Our target was an aldo/keto reductase family oxidoreductase from Bacillota: MMKMVKLNNGVEMPILGFGVFQVTDLAVAQRAVLDAIKSGYRLIDTAQAYGNEEAVGRAIKQSGIDRKELFITTKLWLTDTGYDATKKAFQASLKRLQLDYIDLYLIHQPWGDVHGSWRAMEDLYREGKIRAIGFGSNRP

Our starting binder was an antibody Fv: VH: QVQLVQSGAEVKKPGASVKVSCKASGYTFTSHAIHWVRQAPGQGLEWMGYIVPRFGEAKYNEKFKGKATMTSDTSASTAYMELSSLRSDDTAVYYCAREPSSSEPGFAYWGQGTTVTVSS VL: DIVMTQSPSTLSASVGDRVTITCKASQSVSNRLAWYQQKPGKAPKLLISDATKLQSGVPSRFSGSGSGTEFTLTISSLQPDDFATYFCQQYESLPWTFGQGTKLEIK

The site ran from a target helix bearing R119, D123, Y125, R126 and E127 into the loop from G128 to R131, with Y83, K87 and Y101 nearby. Here, binder residues are always labelled heavy or light, numbered sequentially along each chain, and all others belong to the target. Every complex was modelled, so the structures and binding outcomes are predictions, not measurements.

## Design 1: heavy 105

We began with P to K at heavy position 105, in CDR-H3, and predicted affinity rose. The proline had made no steady contact, whereas the lysine lay against D123. That acidic neighbour may have outweighed the nearby positive R126 and the loss of heavy S102's hydrogen bonds to E127. This became the incumbent, the best design so far and the base for further mutations.

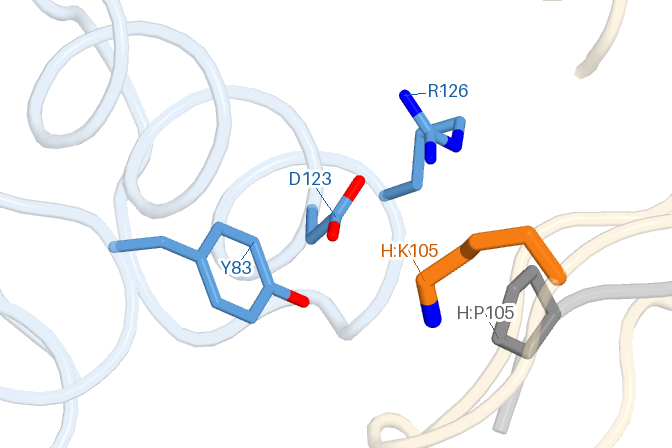
P to K at heavy 105 beside Y83, D123 and R126, with the old side chain gray, the new orange and target residues blue. Throughout, dashed lines are the polar contacts of just the one model drawn; the text counts only contacts that most of the models share.

## Design 2: heavy 99

With E to F at heavy position 99, affinity was estimated to be far below the incumbent's. This CDR-H3 glutamate had formed a salt bridge with R126, which phenylalanine cannot do. The variant could not be placed reliably on the target, so that explanation remained an inference.

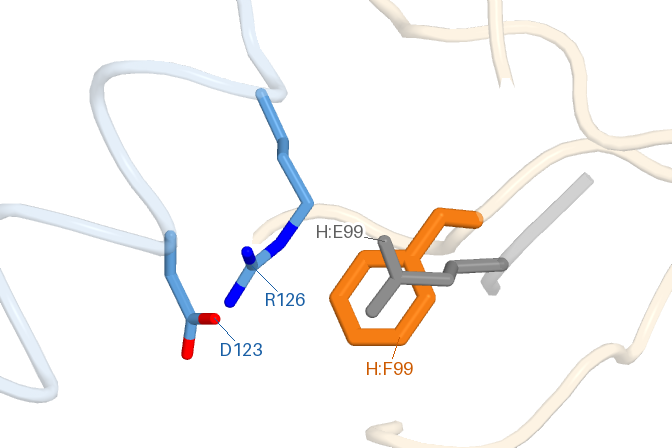
E to F at heavy 99, with D123 and R126.

## Design 3: heavy 102 and 103

Next came S to T at heavy position 102 and S to D at heavy 103: modelled binding improved. Heavy 102 gave up a backbone hydrogen bond to K87, while heavy 103, previously without a steady partner, formed a salt bridge with K87 and rested against Y83. The charge pair plausibly outweighed repulsion from nearby D84, though neither mutation was tested alone. Both were carried forward.

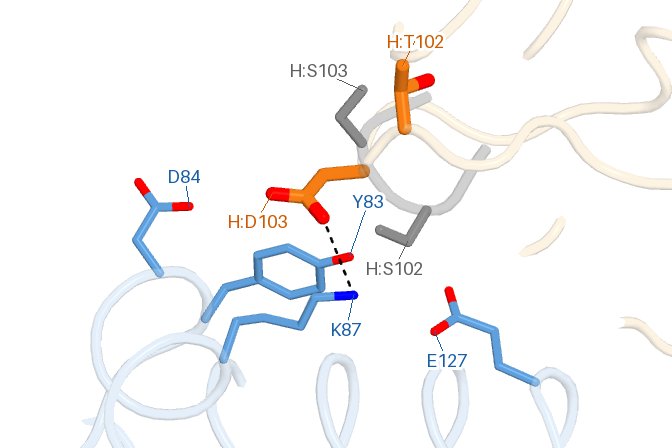
S to T at heavy 102 and S to D at heavy 103, with Y83, D84, K87 and E127.

## Design 4: light 92

The form with E to S at light position 92 was predicted to grip about as tightly as the incumbent. In CDR-L3, a salt bridge to R119 gave way to a faint touch on E122, suggesting that the bridge added little overall. The glutamate stayed.

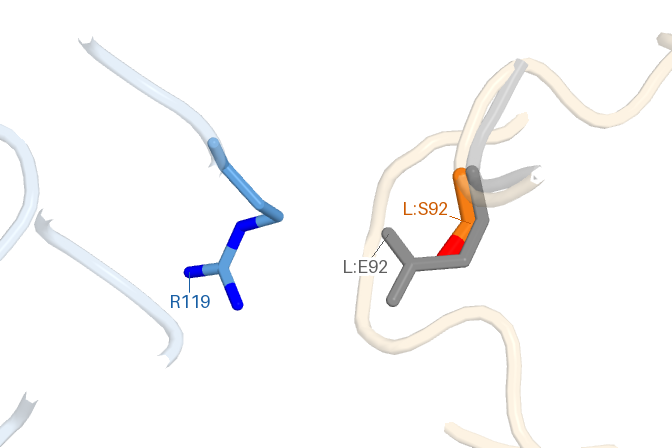
E to S at light 92, with R119.

## Design 5: heavy 57 and light 94

When the binder carried E to Q at heavy position 57 and L to E at light 94, computed affinity rose. In CDR-H2, the glutamine kept a hydrogen bond to Y125, packed against it, and traded the R131 salt bridge for a hydrogen bond to that residue's backbone. Heavy R54 also gained a salt bridge with D100. Light 94 made no steady contact either way, so the glutamine seemed the likelier cause, but both mutations joined the incumbent.

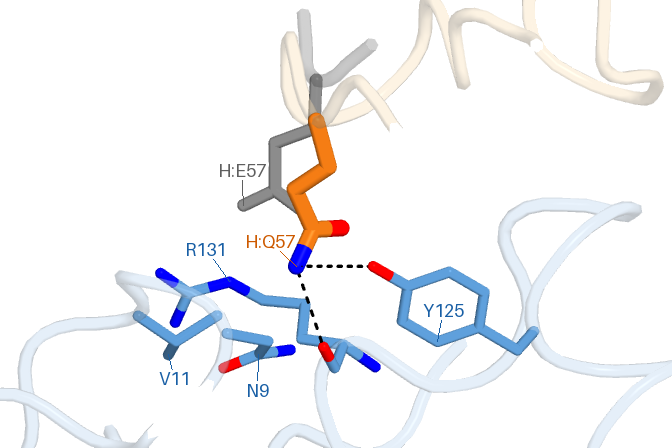
E to Q at heavy 57, with N9, V11, Y125 and R131.

## Design 6: heavy 30 and 31

For T to G at heavy position 30 with S to I at heavy 31, estimated affinity was lower than the incumbent's. These CDR-H1 positions at most grazed the target around E127, before or after, so their own contacts did not explain the drop. Neither mutation was kept.

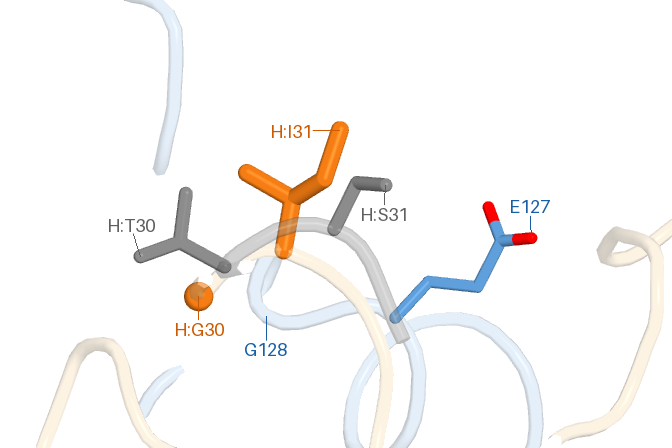
T to G at heavy 30 and S to I at heavy 31, with E127 and G128.

## Design 7: heavy 50 and light 30

Then came Y to E at heavy position 50 and S to I at light 30: predicted binding worsened. The CDR-H2 tyrosine had lain against Y125 and R126. Glutamate lost Y125 and formed a salt bridge with R126, while heavy E99 lost its own, so packing was apparently sacrificed just to swap bridges. Light 30 only brushed R119 either way. The incumbent stood.

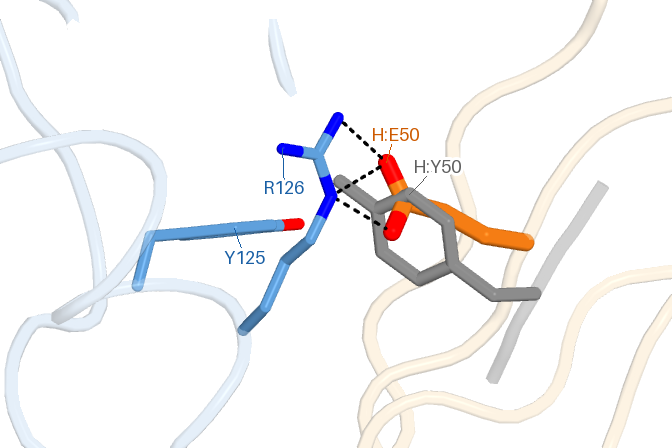
Y to E at heavy 50, with Y125 and R126.

## Design 8: heavy 35 and 57

The form with H to W at heavy position 35 and Q to Y at heavy 57 was expected to grip far less tightly. Tryptophan pressed on R126, which histidine had only skimmed, but tyrosine lost the glutamine's hydrogen bonds and scarcely reached Y125. Either larger ring may have fitted poorly, and both were dropped.

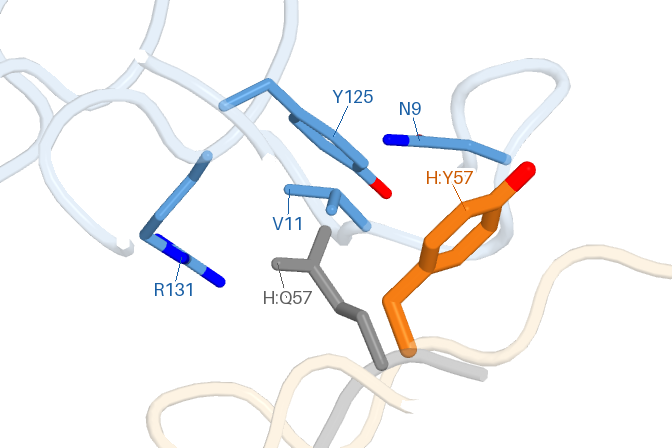
Q to Y at heavy 57, with N9, V11, Y125 and R131.

## Design 9: heavy 50

When the binder carried Y to R at heavy position 50, predicted affinity fell sharply. Arginine hardly touched Y125 and R126 and brought positive charge toward the latter. Both replacements tried here had lost packing against Y125, which argued for the aromatic ring. Tyrosine stayed.

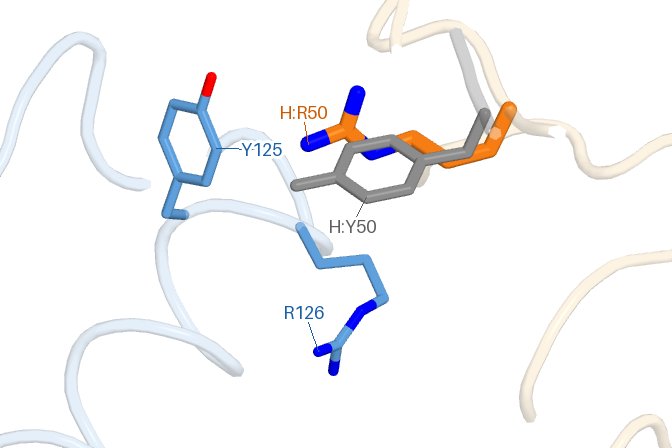
Y to R at heavy 50, with Y125 and R126.

## Design 10: heavy 57 and 105

With Q to E at heavy position 57 and K to D at heavy 105, affinity was estimated to be far lower. The reversion restored the R131 salt bridge, but the backbone hydrogen bond and heavy R54's bridge to D100 disappeared. At heavy 105, lysine had by now paired with E127; aspartate paired with R126 instead and sat near acidic D123, where repulsion may have hurt. Neither was kept.

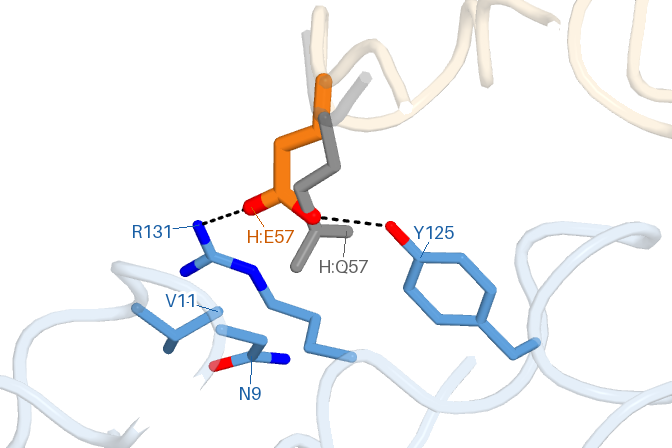
Q to E at heavy 57, with N9, V11, Y125 and R131.

## Design 11: heavy 57 and 99

Next were Q to E at heavy position 57 and E to F at heavy 99: modelled binding worsened greatly. Heavy 57 made the same trade as before, and phenylalanine found no steady contact in place of the R126 salt bridge. This echoed the result for that phenylalanine alone, and the incumbent remained.

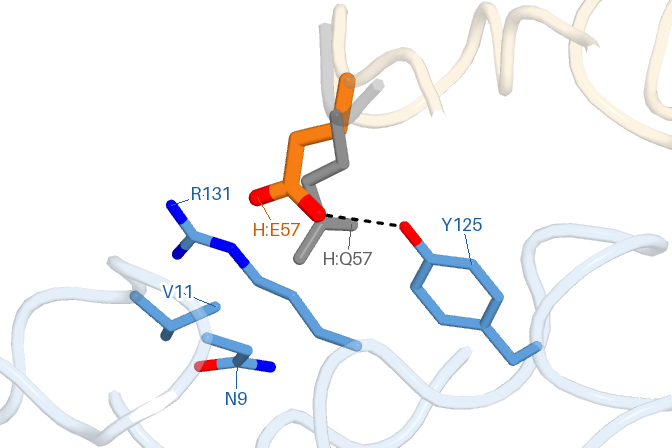
Q to E at heavy 57, shown among N9, V11, Y125 and R131.

## Design 12: heavy 35 and light 32

The form with H to D at heavy position 35 and R to L at light 32 was predicted to grip far more weakly. Aspartate lost the histidine's slight touch on R126. In CDR-L1, leucine still leaned on R119 but could not replace the salt bridge to D123. The two effects could not be separated, and both mutations were discarded.

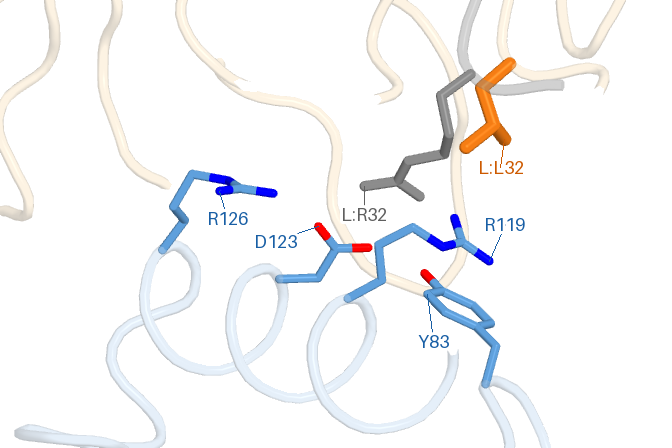
R to L at light 32, with Y83, R119, D123 and R126.

## Design 13: heavy 57 and light 32

When the binder carried Q to L at heavy position 57 and R to F at light 32, computed affinity held roughly steady. Leucine nestled against V11 and Y125, perhaps making up for the lost hydrogen bonds. Phenylalanine kept contact with R119 without the D123 bridge, hinting that heavy 35 had contributed to the previous drop. The incumbent was retained.

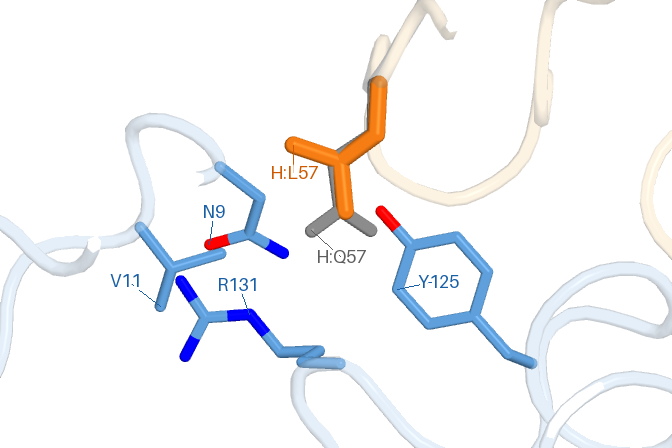
Q to L at heavy 57, with N9, V11, Y125 and R131.

## Design 14: heavy 32 and 54

For H to T at heavy position 32 with R to E at heavy 54, estimated affinity was far below the incumbent's. Heavy 32 stayed marginal, but heavy 54 lost its D100 salt bridge, its packing against Y101 and G128, and its hydrogen bond to the G128 backbone. A shorter, acidic side chain near D100 was the likelier culprit. Neither mutation survived.

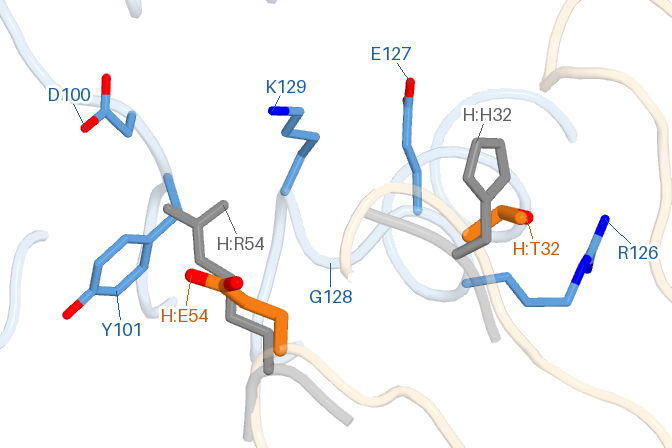
H to T at heavy 32 and R to E at heavy 54, with D100, Y101, R126, E127 and G128.

## Design 15: heavy 55

Then came F to Y at heavy position 55: predicted binding worsened. This CDR-H2 ring gained contact with I130 and a hydrogen bond to the G128 backbone, but left Y101, as did heavy R54. Heavy Q57 also lost its bond to R131. Accommodating the hydroxyl apparently cost more than it returned, so phenylalanine stayed.

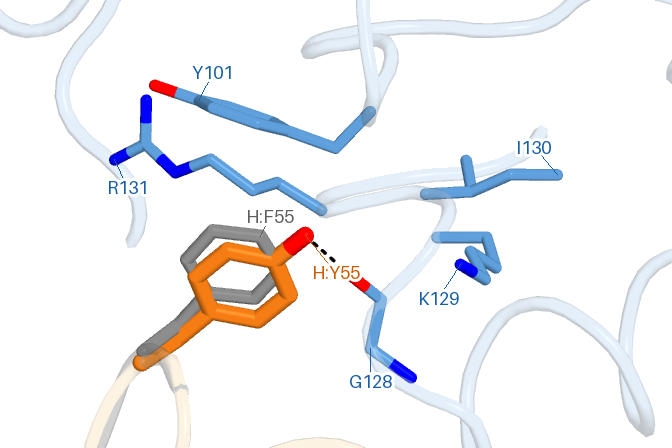
F to Y at heavy 55, with Y101, G128, I130 and R131.

## What the predictions favored

Design 5 was the best overall, predicted to bind far better than the start through a confidently modelled interface. It carried heavy Q57, T102, D103 and K105, and light E94: VH: QVQLVQSGAEVKKPGASVKVSCKASGYTFTSHAIHWVRQAPGQGLEWMGYIVPRFGQAKYNEKFKGKATMTSDTSASTAYMELSSLRSDDTAVYYCAREPSTDEKGFAYWGQGTTVTVSS VL: DIVMTQSPSTLSASVGDRVTITCKASQSVSNRLAWYQQKPGKAPKLLISDATKLQSGVPSRFSGSGSGTEFTLTISSLQPDDFATYFCQQYESEPWTFGQGTKLEIK

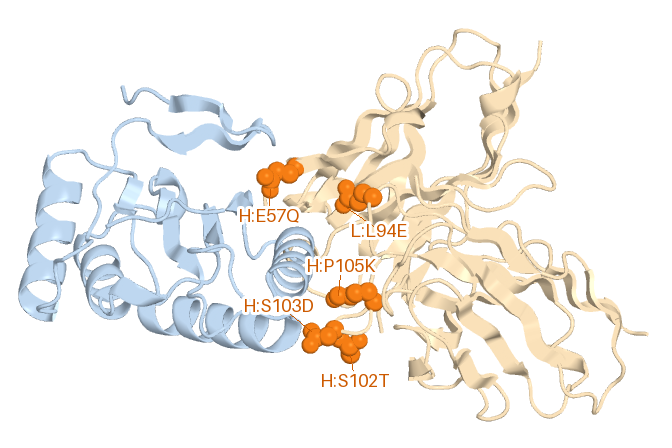
The final complex, with the target pale blue, the binder pale orange and the changed side chains as orange spheres.

The predictions favored surrounding Y125 and R126 with an aromatic ring at heavy 50 and an acid at heavy 99. Along the adjoining loops, they favored arginine at heavy 54, phenylalanine at heavy 55 and a neutral, medium-sized side chain at heavy 57. In CDR-H3, they favored complementary charges: aspartate at heavy 103 facing K87, and lysine at heavy 105 near D123 and E127. Several of these preferences rested on paired mutations, and the salt bridges from light 32 and light 92 looked more negotiable.

The models argued against charge at heavy 50, an acid at heavy 54 or 105, phenylalanine at heavy 99, a hydroxyl on the heavy 55 ring and, less certainly, replacing heavy H35.